Researcher: The target is a bacterial transporter, or possibly one domain of it: MLVSLVVQAQESPIQDNSFLIEEAYNQERGVVQHISVFSHLWKSEDWAYKFTQEWPFPGPARHQLSYDIEILKSGEFSGSGMGLGDLSLNYRYQLLGDGTTRVAFAPRLSLLLPTGRAKLGRGLGATAVQANLPLSVVLGERWVMHVNAGTTIAPRARNEFGDRASVTEYNLGHSFVWLAHSRFNVLLETVWEDTASVVGPDKTERSRALFLSPGIRWAHNFRSGLQIVPGLAMPVGVGSKAGERGLVIYLSFEHPYTR

The starting nanobody, numbered sequentially along its chain, is: QVQLVESGGGLVQAGDSLTLSCAASGRLPSVKALGWFRQHPGKEREFVASIYWSSDYAYYADSVKGRFTISRDDVKNMVYLQMNSLKPEDTAVYYCAAKEPIRFWNSYFSLFYWGQGTQVTVSS

Predicted starting complex, target first:
Amino acid sequence: MLVSLVVQAQESPIQDNSFLIEEAYNQERGVVQHISVFSHLWKSEDWAYKFTQEWPFPGPARHQLSYDIEILKSGEFSGSGMGLGDLSLNYRYQLLGDGTTRVAFAPRLSLLLPTGRAKLGRGLGATAVQANLPLSVVLGERWVMHVNAGTTIAPRARNEFGDRASVTEYNLGHSFVWLAHSRFNVLLETVWEDTASVVGPDKTERSRALFLSPGIRWAHNFRSGLQIVPGLAMPVGVGSKAGERGLVIYLSFEHPYTR
Amino acid sequence: QVQLVESGGGLVQAGDSLTLSCAASGRLPSVKALGWFRQHPGKEREFVASIYWSSDYAYYADSVKGRFTISRDDVKNMVYLQMNSLKPEDTAVYYCAAKEPIRFWNSYFSLFYWGQGTQVTVSS
């Protein structure tokens, strides 16, 4: 009965990453997800494209491996151009709950490899370790909240001129998701970042940014089990970043890979 | 929200010296570096010199090393370019620039702010 599958899909929320905020939901057993994100800041002329592929481990599905490949256009005083950013290798553990529970918590540990050219502003110039702590909470029938707290540590980060220093960065964020329809969500995200720049040998200077990002996403489900989720967001800077605006274009494909 | 105003350009003879000034205002704590670029007629802007706002580390294009010196005055929010031993090849519009690095969505972005430019002409 083809009609019964459509009715069941209307009761399940879209469970993808929010645009700026990581959701605490590992992929289900036997399902792989492919994610493309394009981002651009209006005044910067810079852009980034990131491809992520997420794989659950066989077995109880508490373990997830993923990787990020980034291509970006960036500029520094020493030059600008397009090229690879830092490769990310990720492990996420579903410590609490899952996509069917009211509360879920799935800490992530990542290794960032210095594949990007720091001289051209396309990477940290050093191996870095990153951790993020996503928490997801279902609020009643039509709302989901996601919270992130994380850190990135690069002991030998490099600036465009070759100076190195130890860098520790932090992030906090929140995503509030309105489940307007089973195939359509409205999102509001807030991201705060406390970052550091290398400004001389063994010298750093901190920078803080706050962005507020309204967005939408929608899903199309195929009988094969394929789900396609496009999305769009328009982040805006707040406080010290007032006047800055961005564009995020999101596209994910999620499908079974086992029989 | 960062504003940059250049001054001090003009016409000089080859071998002369000239000092350019850049007055910076607005949301300066978000700016990490200031610098000078120049644009020759019909060409793209090229890097000349830069200095970090919070340190004295300065960097120069090869074409100006040893002749130009960049400096700053934190109290007056000024950046200076001392240009010595000027050559006709140094003739250009000189722009003050500021760089605000932003890590946005785990990507590295830079915001650049530009002044209006000041003309430097070096005659033979």

Modeller: All structures and binding effects here are computed rather than measured.

Researcher: How would you categorise the first trial, Phe109→Tyr in the binder's CDR3?

Modeller: Affinity-neutral, by prediction. Phenylalanine lies against the target's His40, Leu41, Asp46, Trp47 and Ala48. Tyrosine keeps most of that packing and adds hydrogen bonding to the target's Ser39, but without evident benefit, so Phe109 stays.

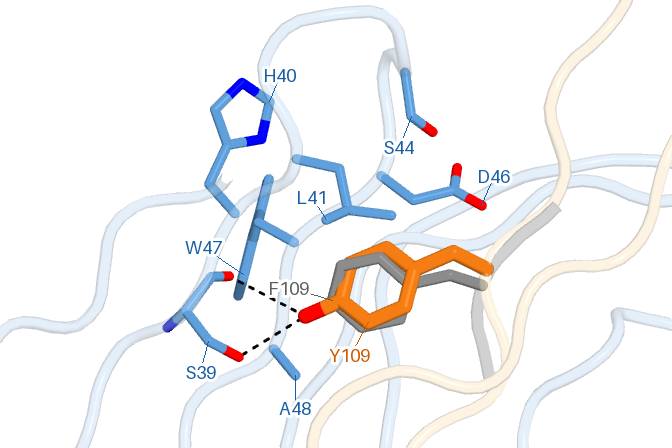
Phe109→Tyr near target Ser39, Leu41 and Trp47, with the old side chain gray, the new one orange and target residues blue. In every panel, a dashed line is a polar contact in that particular model; a bond that most other predictions lack is treated as absent in the text.

Researcher: Characterise the effect of Ser55→Phe in CDR2, with Ile102→Pro and Ser107→Thr in CDR3.

Modeller: Very unfavourable: predicted binding suffers badly. Originally, Ser55 hydrogen-bonds to the backbone of target Val199, Ile102 rests on target Leu41, and Ser107 hydrogen-bonds to target Glu70. The variant cannot be placed reliably, so its contacts are unknown. Phenylalanine lacks a hydroxyl and proline restricts the backbone, but neither can be singled out.

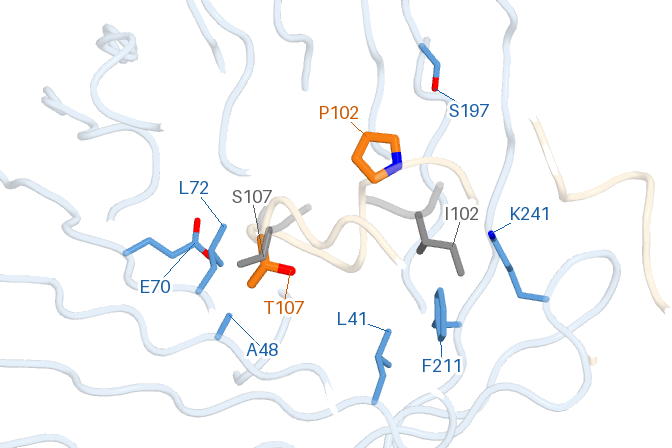
Ser107→Thr and Ile102→Pro, with target Leu41, Glu70 and Phe211.

Researcher: Is a variant with Ser54→Gly, Tyr59→Ser and Phe109→Trp tighter or looser than the best design so far?

Modeller: Much looser, as modelled, and again its position is uncertain. In CDR2, the replacements remove the hydroxyl that Ser54 offers target Glu205, and the Tyr59 side chain that meets target Phe161 and Asp163. Tryptophan may also crowd position 109, though these effects cannot be separated.

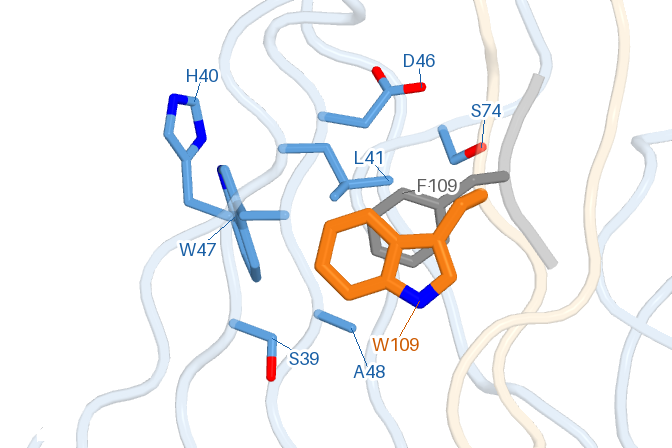
Phe109→Trp beside target His40, Leu41, Asp46 and Trp47.

Researcher: Could you help me understand how Ser107→Tyr affects recognition?

Modeller: Predicted recognition looks essentially the same. The hydrogen bond to target Glu70 gives way to ring packing against Ala48, Glu70 and Leu72. The binder's Tyr108 also gains a bond to target Glu169, while its Trp105 leaves target Phe19. These exchanges seem to balance, and serine is retained.

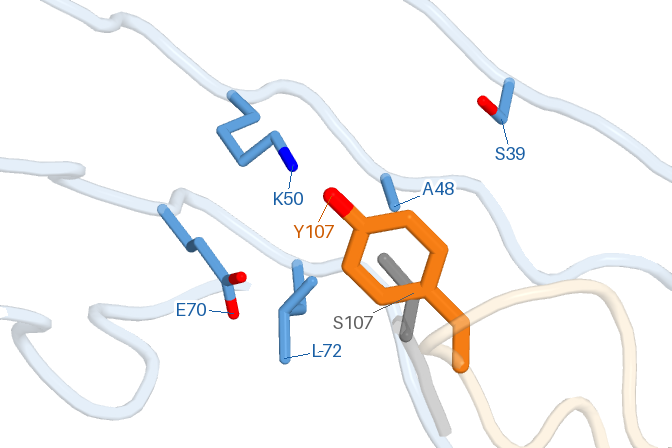
Ser107→Tyr with target Ala48, Glu70 and Leu72.

Researcher: Tell me whether Tyr52→Leu, in CDR2, gains or loses affinity.

Modeller: It loses predicted affinity. Tyrosine hydrogen-bonds to target Asn159 and lies against Phe161 and Val199, whereas leucine keeps only Phe161. The site apparently benefits from a ring's reach and a polar tip.

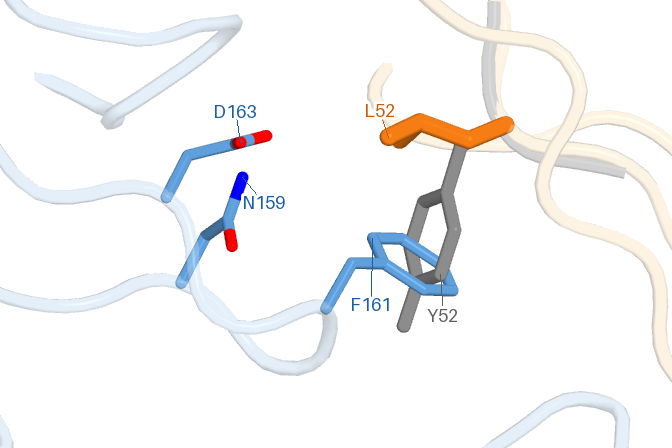
Tyr52→Leu near target Asn159, Phe161 and Asp163, with the old binder laid onto the new pose.

Researcher: How would you categorise Tyr52→Asp, Ile102→Leu and Phe109→Ser together?

Modeller: Strongly affinity-reducing, by prediction. Asp52 retains only target Val199, and Leu102 moves from target Leu41 to Phe211 and Lys241. Ser109 hydrogen-bonds to target Asp46 but gives up the ring's broad packing. Stripping out both aromatic side chains is a plausible cause, though their shares are unknown.

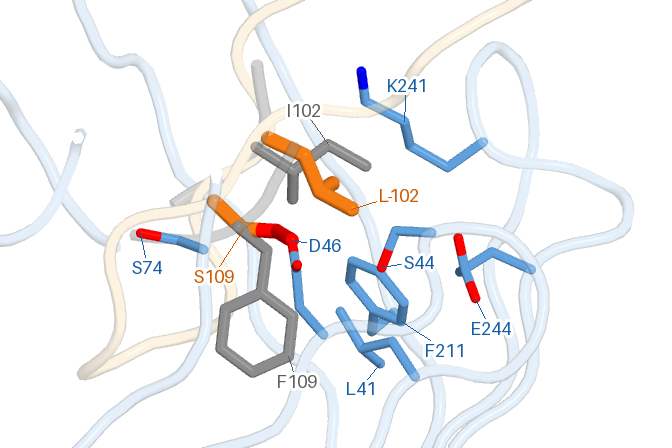
Phe109→Ser and Ile102→Leu among target Leu41, Asp46, Phe211 and Lys241.

Researcher: What is the effect of Tyr59→Leu, Arg103→Gly and Trp105→Phe?

Modeller: Unfavourable: modelled binding suffers. Leu59 keeps target Phe161 but cannot hydrogen-bond to Asp163, and Gly103 forfeits the salt bridge to target Glu169. Tryptophan covers target Phe19, Leu20, Val37 and Val248, of which Phe105 keeps just Leu20. New backbone bonds from CDR3, including to target Lys50 and Glu193, apparently fail to compensate.

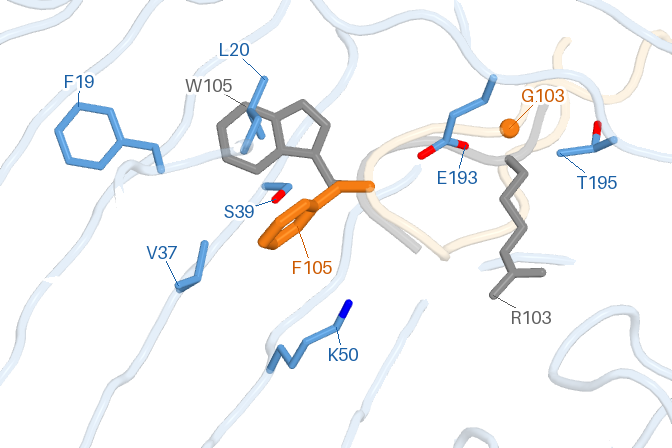
Trp105→Phe and Arg103→Gly with target Leu20, Lys50, Glu193 and Thr195.

Researcher: Is the Ser110→Glu variant, in CDR3, a tighter or a looser binder?

Modeller: Neither; predicted affinity matches the best design so far. Glutamate keeps the backbone bond to target Asp46 but loses serine's bonds to Ser44 and Gly75. The binder's Lys99 also loses its salt bridge to target Glu76, while Trp105 gains a bond to the backbone of target Leu20. The losses cost surprisingly little, but Ser110 stays.

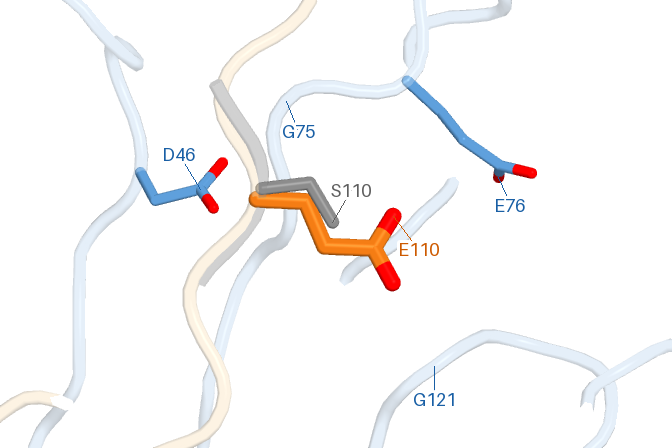
Ser110→Glu near target Asp46, Gly75 and Glu76.

Researcher: I wonder what Ser54→Thr does to recognition.

Modeller: It looks essentially unchanged in the prediction. Threonine preserves the hydrogen bond to target Glu205 and adds some packing against it. Either small hydroxyl side chain seems to serve, and serine remains.

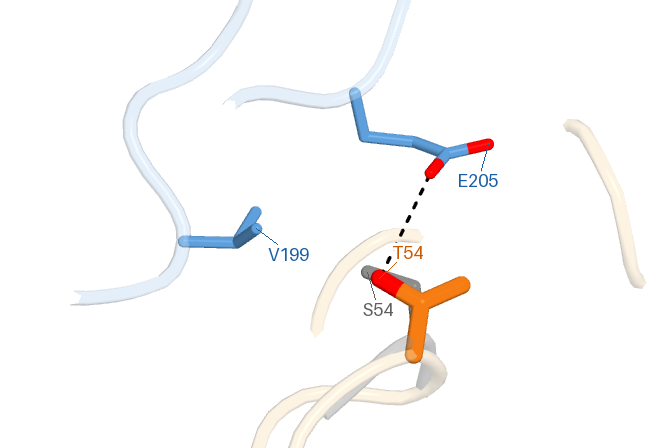
Ser54→Thr beside target Val199 and Glu205.

Researcher: Does Trp105→Lys gain or lose affinity?

Modeller: It gains predicted affinity and becomes the best design so far. Lysine gives up tryptophan's packing on target Phe19 and Val248 but still lies along Leu20 and Val37. It hydrogen-bonds to the backbone of Phe19, its own backbone bonds to target Lys50, and binder Tyr108 gains a backbone bond to target Ser74. A flexible hydrocarbon stem with a polar end may fit here better than a bulky ring.

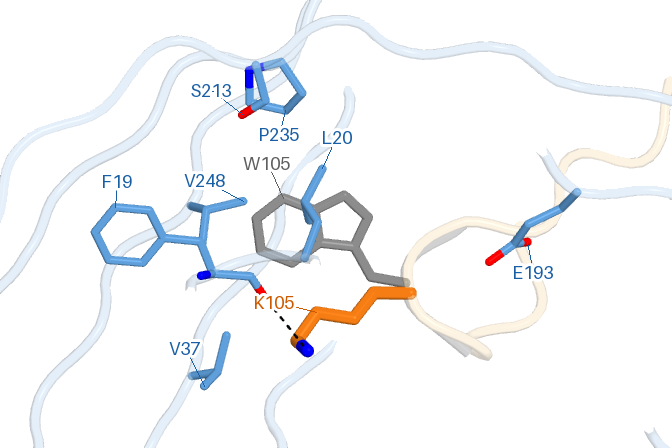
Trp105→Lys among target Phe19, Leu20, Val37 and Val248.

Researcher: With Lys105 carried forward, how would you categorise Phe109→Val?

Modeller: Affinity-reducing, as computed. Valine still touches target Leu41 and Asp46 but no longer Trp47 or Ala48. The binder also loses Tyr108's bond to target Ser74 and Lys32's salt bridge to target Glu205. Hydrophobicity alone seems insufficient without the ring's breadth.

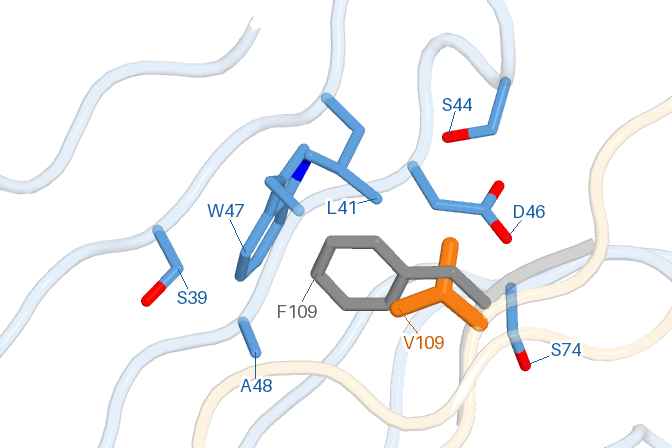
Phe109→Val with target Leu41, Asp46, Trp47 and Ala48.

Researcher: Characterise the effect of Arg103→Tyr, Tyr108→Lys and Tyr113→Thr, all in CDR3.

Modeller: Unfavourable: predicted binding weakens. Tyr103 keeps contact with target Thr195 but cannot form the salt bridge to Glu169. Lys108 gives up packing on target Gly123 and Leu124 and the bond to Ser74, while position 113 has little contact either way. Binder Tyr52 also loses its bond to target Asn159. Both trials removing Arg103 fare worse, though neither isolates it.

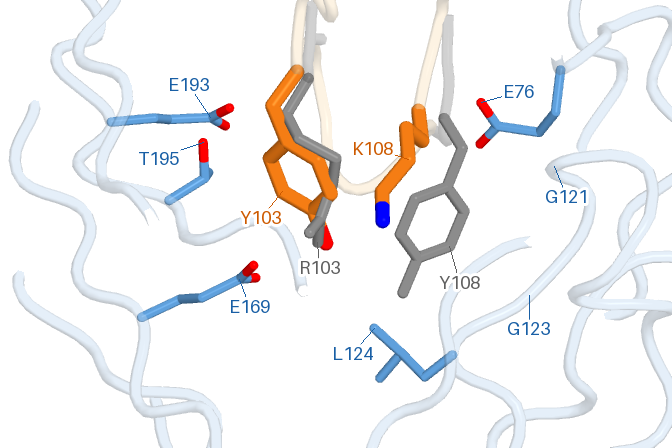
Tyr108→Lys and Arg103→Tyr near target Gly123, Leu124, Glu169 and Thr195.

Researcher: Does Ser30→Asn in CDR1, together with Phe109→Tyr, make a tighter or a looser binder?

Modeller: Looser, according to the prediction. Asn30 bonds to the backbone of target Ser240, where serine has no lasting contact, and Tyr109 bonds to the backbone of target Ser39. The binder's Lys32, Tyr59 and Phe104 lose some packing, but the contacts do not clearly explain the decline.

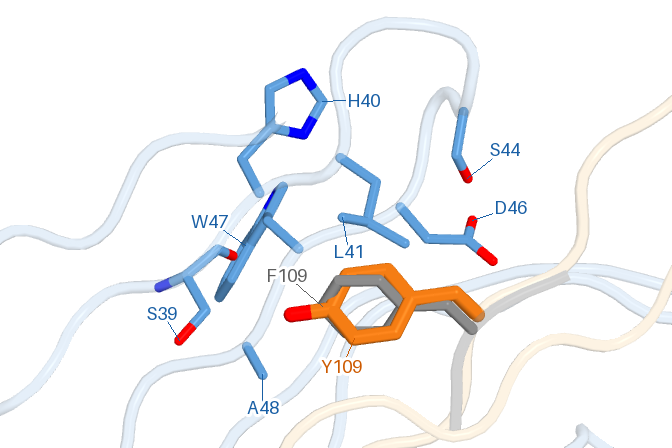
Phe109→Tyr beside target Ser39, His40, Leu41 and Trp47.

Researcher: How does Ser30→Asn alone affect recognition?

Modeller: Modelled recognition is about the same, so Ser30 stays for now. Asparagine again reaches the backbone of target Ser240. That bond may simply replace one to water, yielding little net benefit.

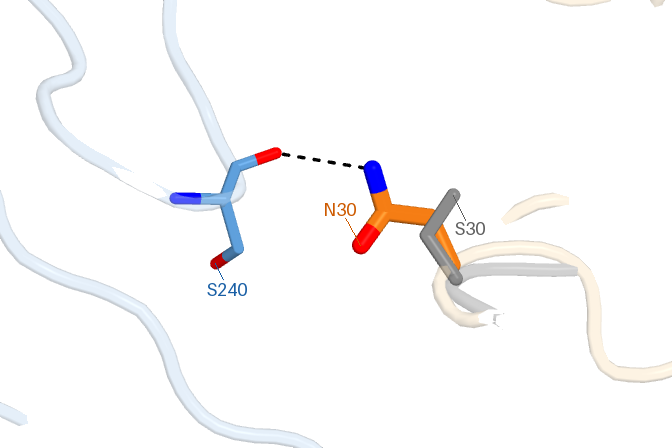
Ser30→Asn next to target Ser240.

Researcher: Tell me whether Asn106→Leu with Phe112→Pro, both in CDR3, gains or loses affinity.

Modeller: It loses a great deal of predicted affinity. Leu106 packs against target Glu193 and bonds to it through the backbone, where asparagine only grazes the surface. But Pro112 abandons phenylalanine's packing on target Gly75, Glu76 and Phe77, and binder Lys32 loses its hold on target Glu205 and Arg206. The missing ring and proline's rigidity are plausible causes, though leucine among polar residues could contribute.

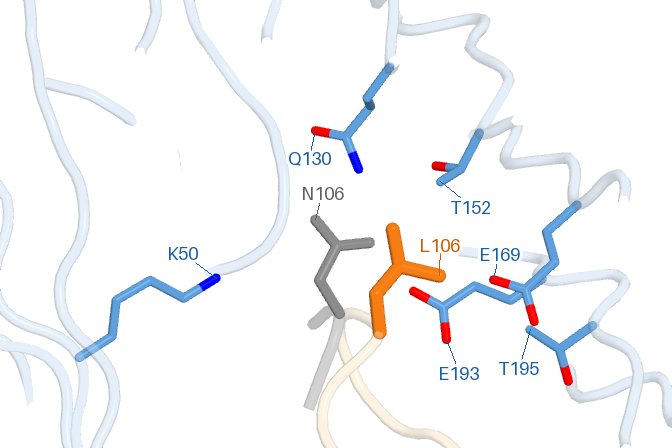
Asn106→Leu near target Lys50, Gln130 and Glu193.

Researcher: How would you categorise Lys32→Leu in CDR1, combined with Pro101→Gln and Phe109→Tyr in CDR3?

Modeller: Affinity-enhancing, by prediction, making this the best design so far. Leu32 trades lysine's contacts, including the salt bridge to target Glu205, for packing on Ser197. Gln101 hydrogen-bonds to target Glu76, whereas proline only brushes the target. Tyr109 bonds to the backbone of target Ser39 and extends its packing to Ser39, His40 and Ser44. The gain comes despite binder Glu100 lying near the like charge of target Glu244. Tyr109 brings no gain in earlier trials, so credit belongs to the combination.

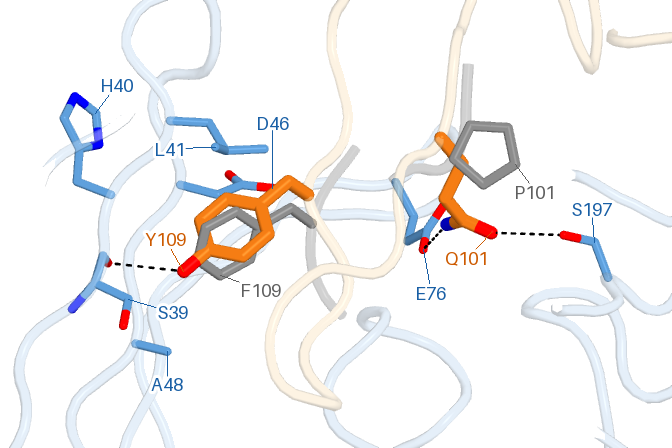
Phe109→Tyr and Pro101→Gln with target Ser39, Leu41, Glu76 and Ser197.

Researcher: Keeping those replacements, what is the effect of Ser30→Asn with Tyr108→Thr?

Modeller: Favourable: predicted binding improves, and both are kept. Asn30 adds its bond to the backbone of target Ser240, while Thr108 gives up tyrosine's packing on target Leu124 and merely skims Asp46. A smaller residue might let CDR3 settle better, but the contacts do not show that. Asn30 alone is neutral in an earlier design and Thr108 is never tried alone, so neither can claim the gain.

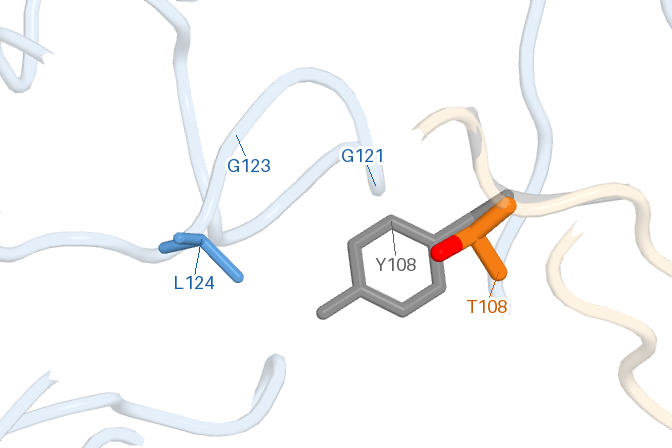
Tyr108→Thr near target Gly121, Gly123 and Leu124.

Researcher: Which design is best overall?

Modeller: That last one, with Ser30→Asn, Lys32→Leu, Pro101→Gln, Trp105→Lys, Tyr108→Thr and Phe109→Tyr. It is predicted to bind far better than the starting design, with a confidently modelled interface. Its sequence is: QVQLVESGGGLVQAGDSLTLSCAASGRLPNVLALGWFRQHPGKEREFVASIYWSSDYAYYADSVKGRFTISRDDVKNMVYLQMNSLKPEDTAVYYCAAKEQIRFKNSTYSLFYWGQGTQVTVSS

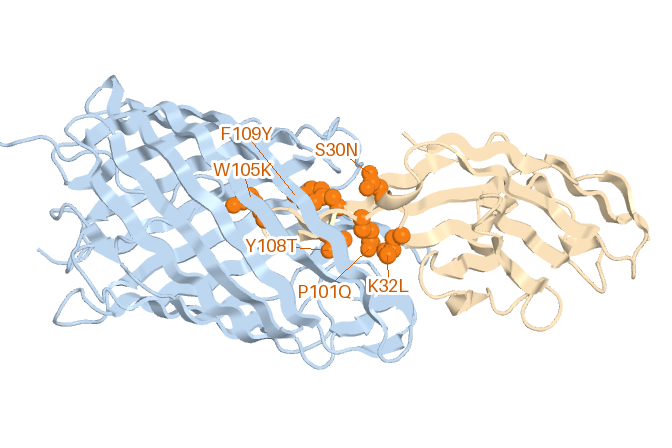
The whole final complex, with the target pale blue, the binder pale orange and side chains that differ from the start as orange spheres.

Researcher: What does this target want from a binder?

Modeller: The predictions favour aromatic packing supported by well-placed polar groups, chiefly from CDR3 and CDR2. Position 109 suits phenylalanine or tyrosine against target Leu41, Asp46 and Trp47. Position 105 prefers lysine to tryptophan beside target Phe19 and Leu20. Position 52 prefers tyrosine to leucine, reaching target Asn159, Phe161 and Val199, and position 54 accepts serine or threonine opposite Glu205.

Other features persist without being tested alone. The binder's Phe37, Phe47 and Phe112 gather around target Phe77, its Phe104 covers a hydrophobic patch including Leu41 and Phe211, and its Tyr59 meets Phe161 and Asp163. Binder Lys99 and Arg103 pair with the target's acidic Glu76, Glu160 and Glu169. Leu32, Gln101 and Tyr109 are favoured as a set, as are Asn30 and Thr108.

The predictions argue against shrinking the rings at 52 and 109 and, less certainly, against removing Tyr59 or Arg103 or putting proline at 102 or 112. An added hydrogen bond does not by itself promise better predicted binding, so each replacement needs judging alongside the others it accompanies.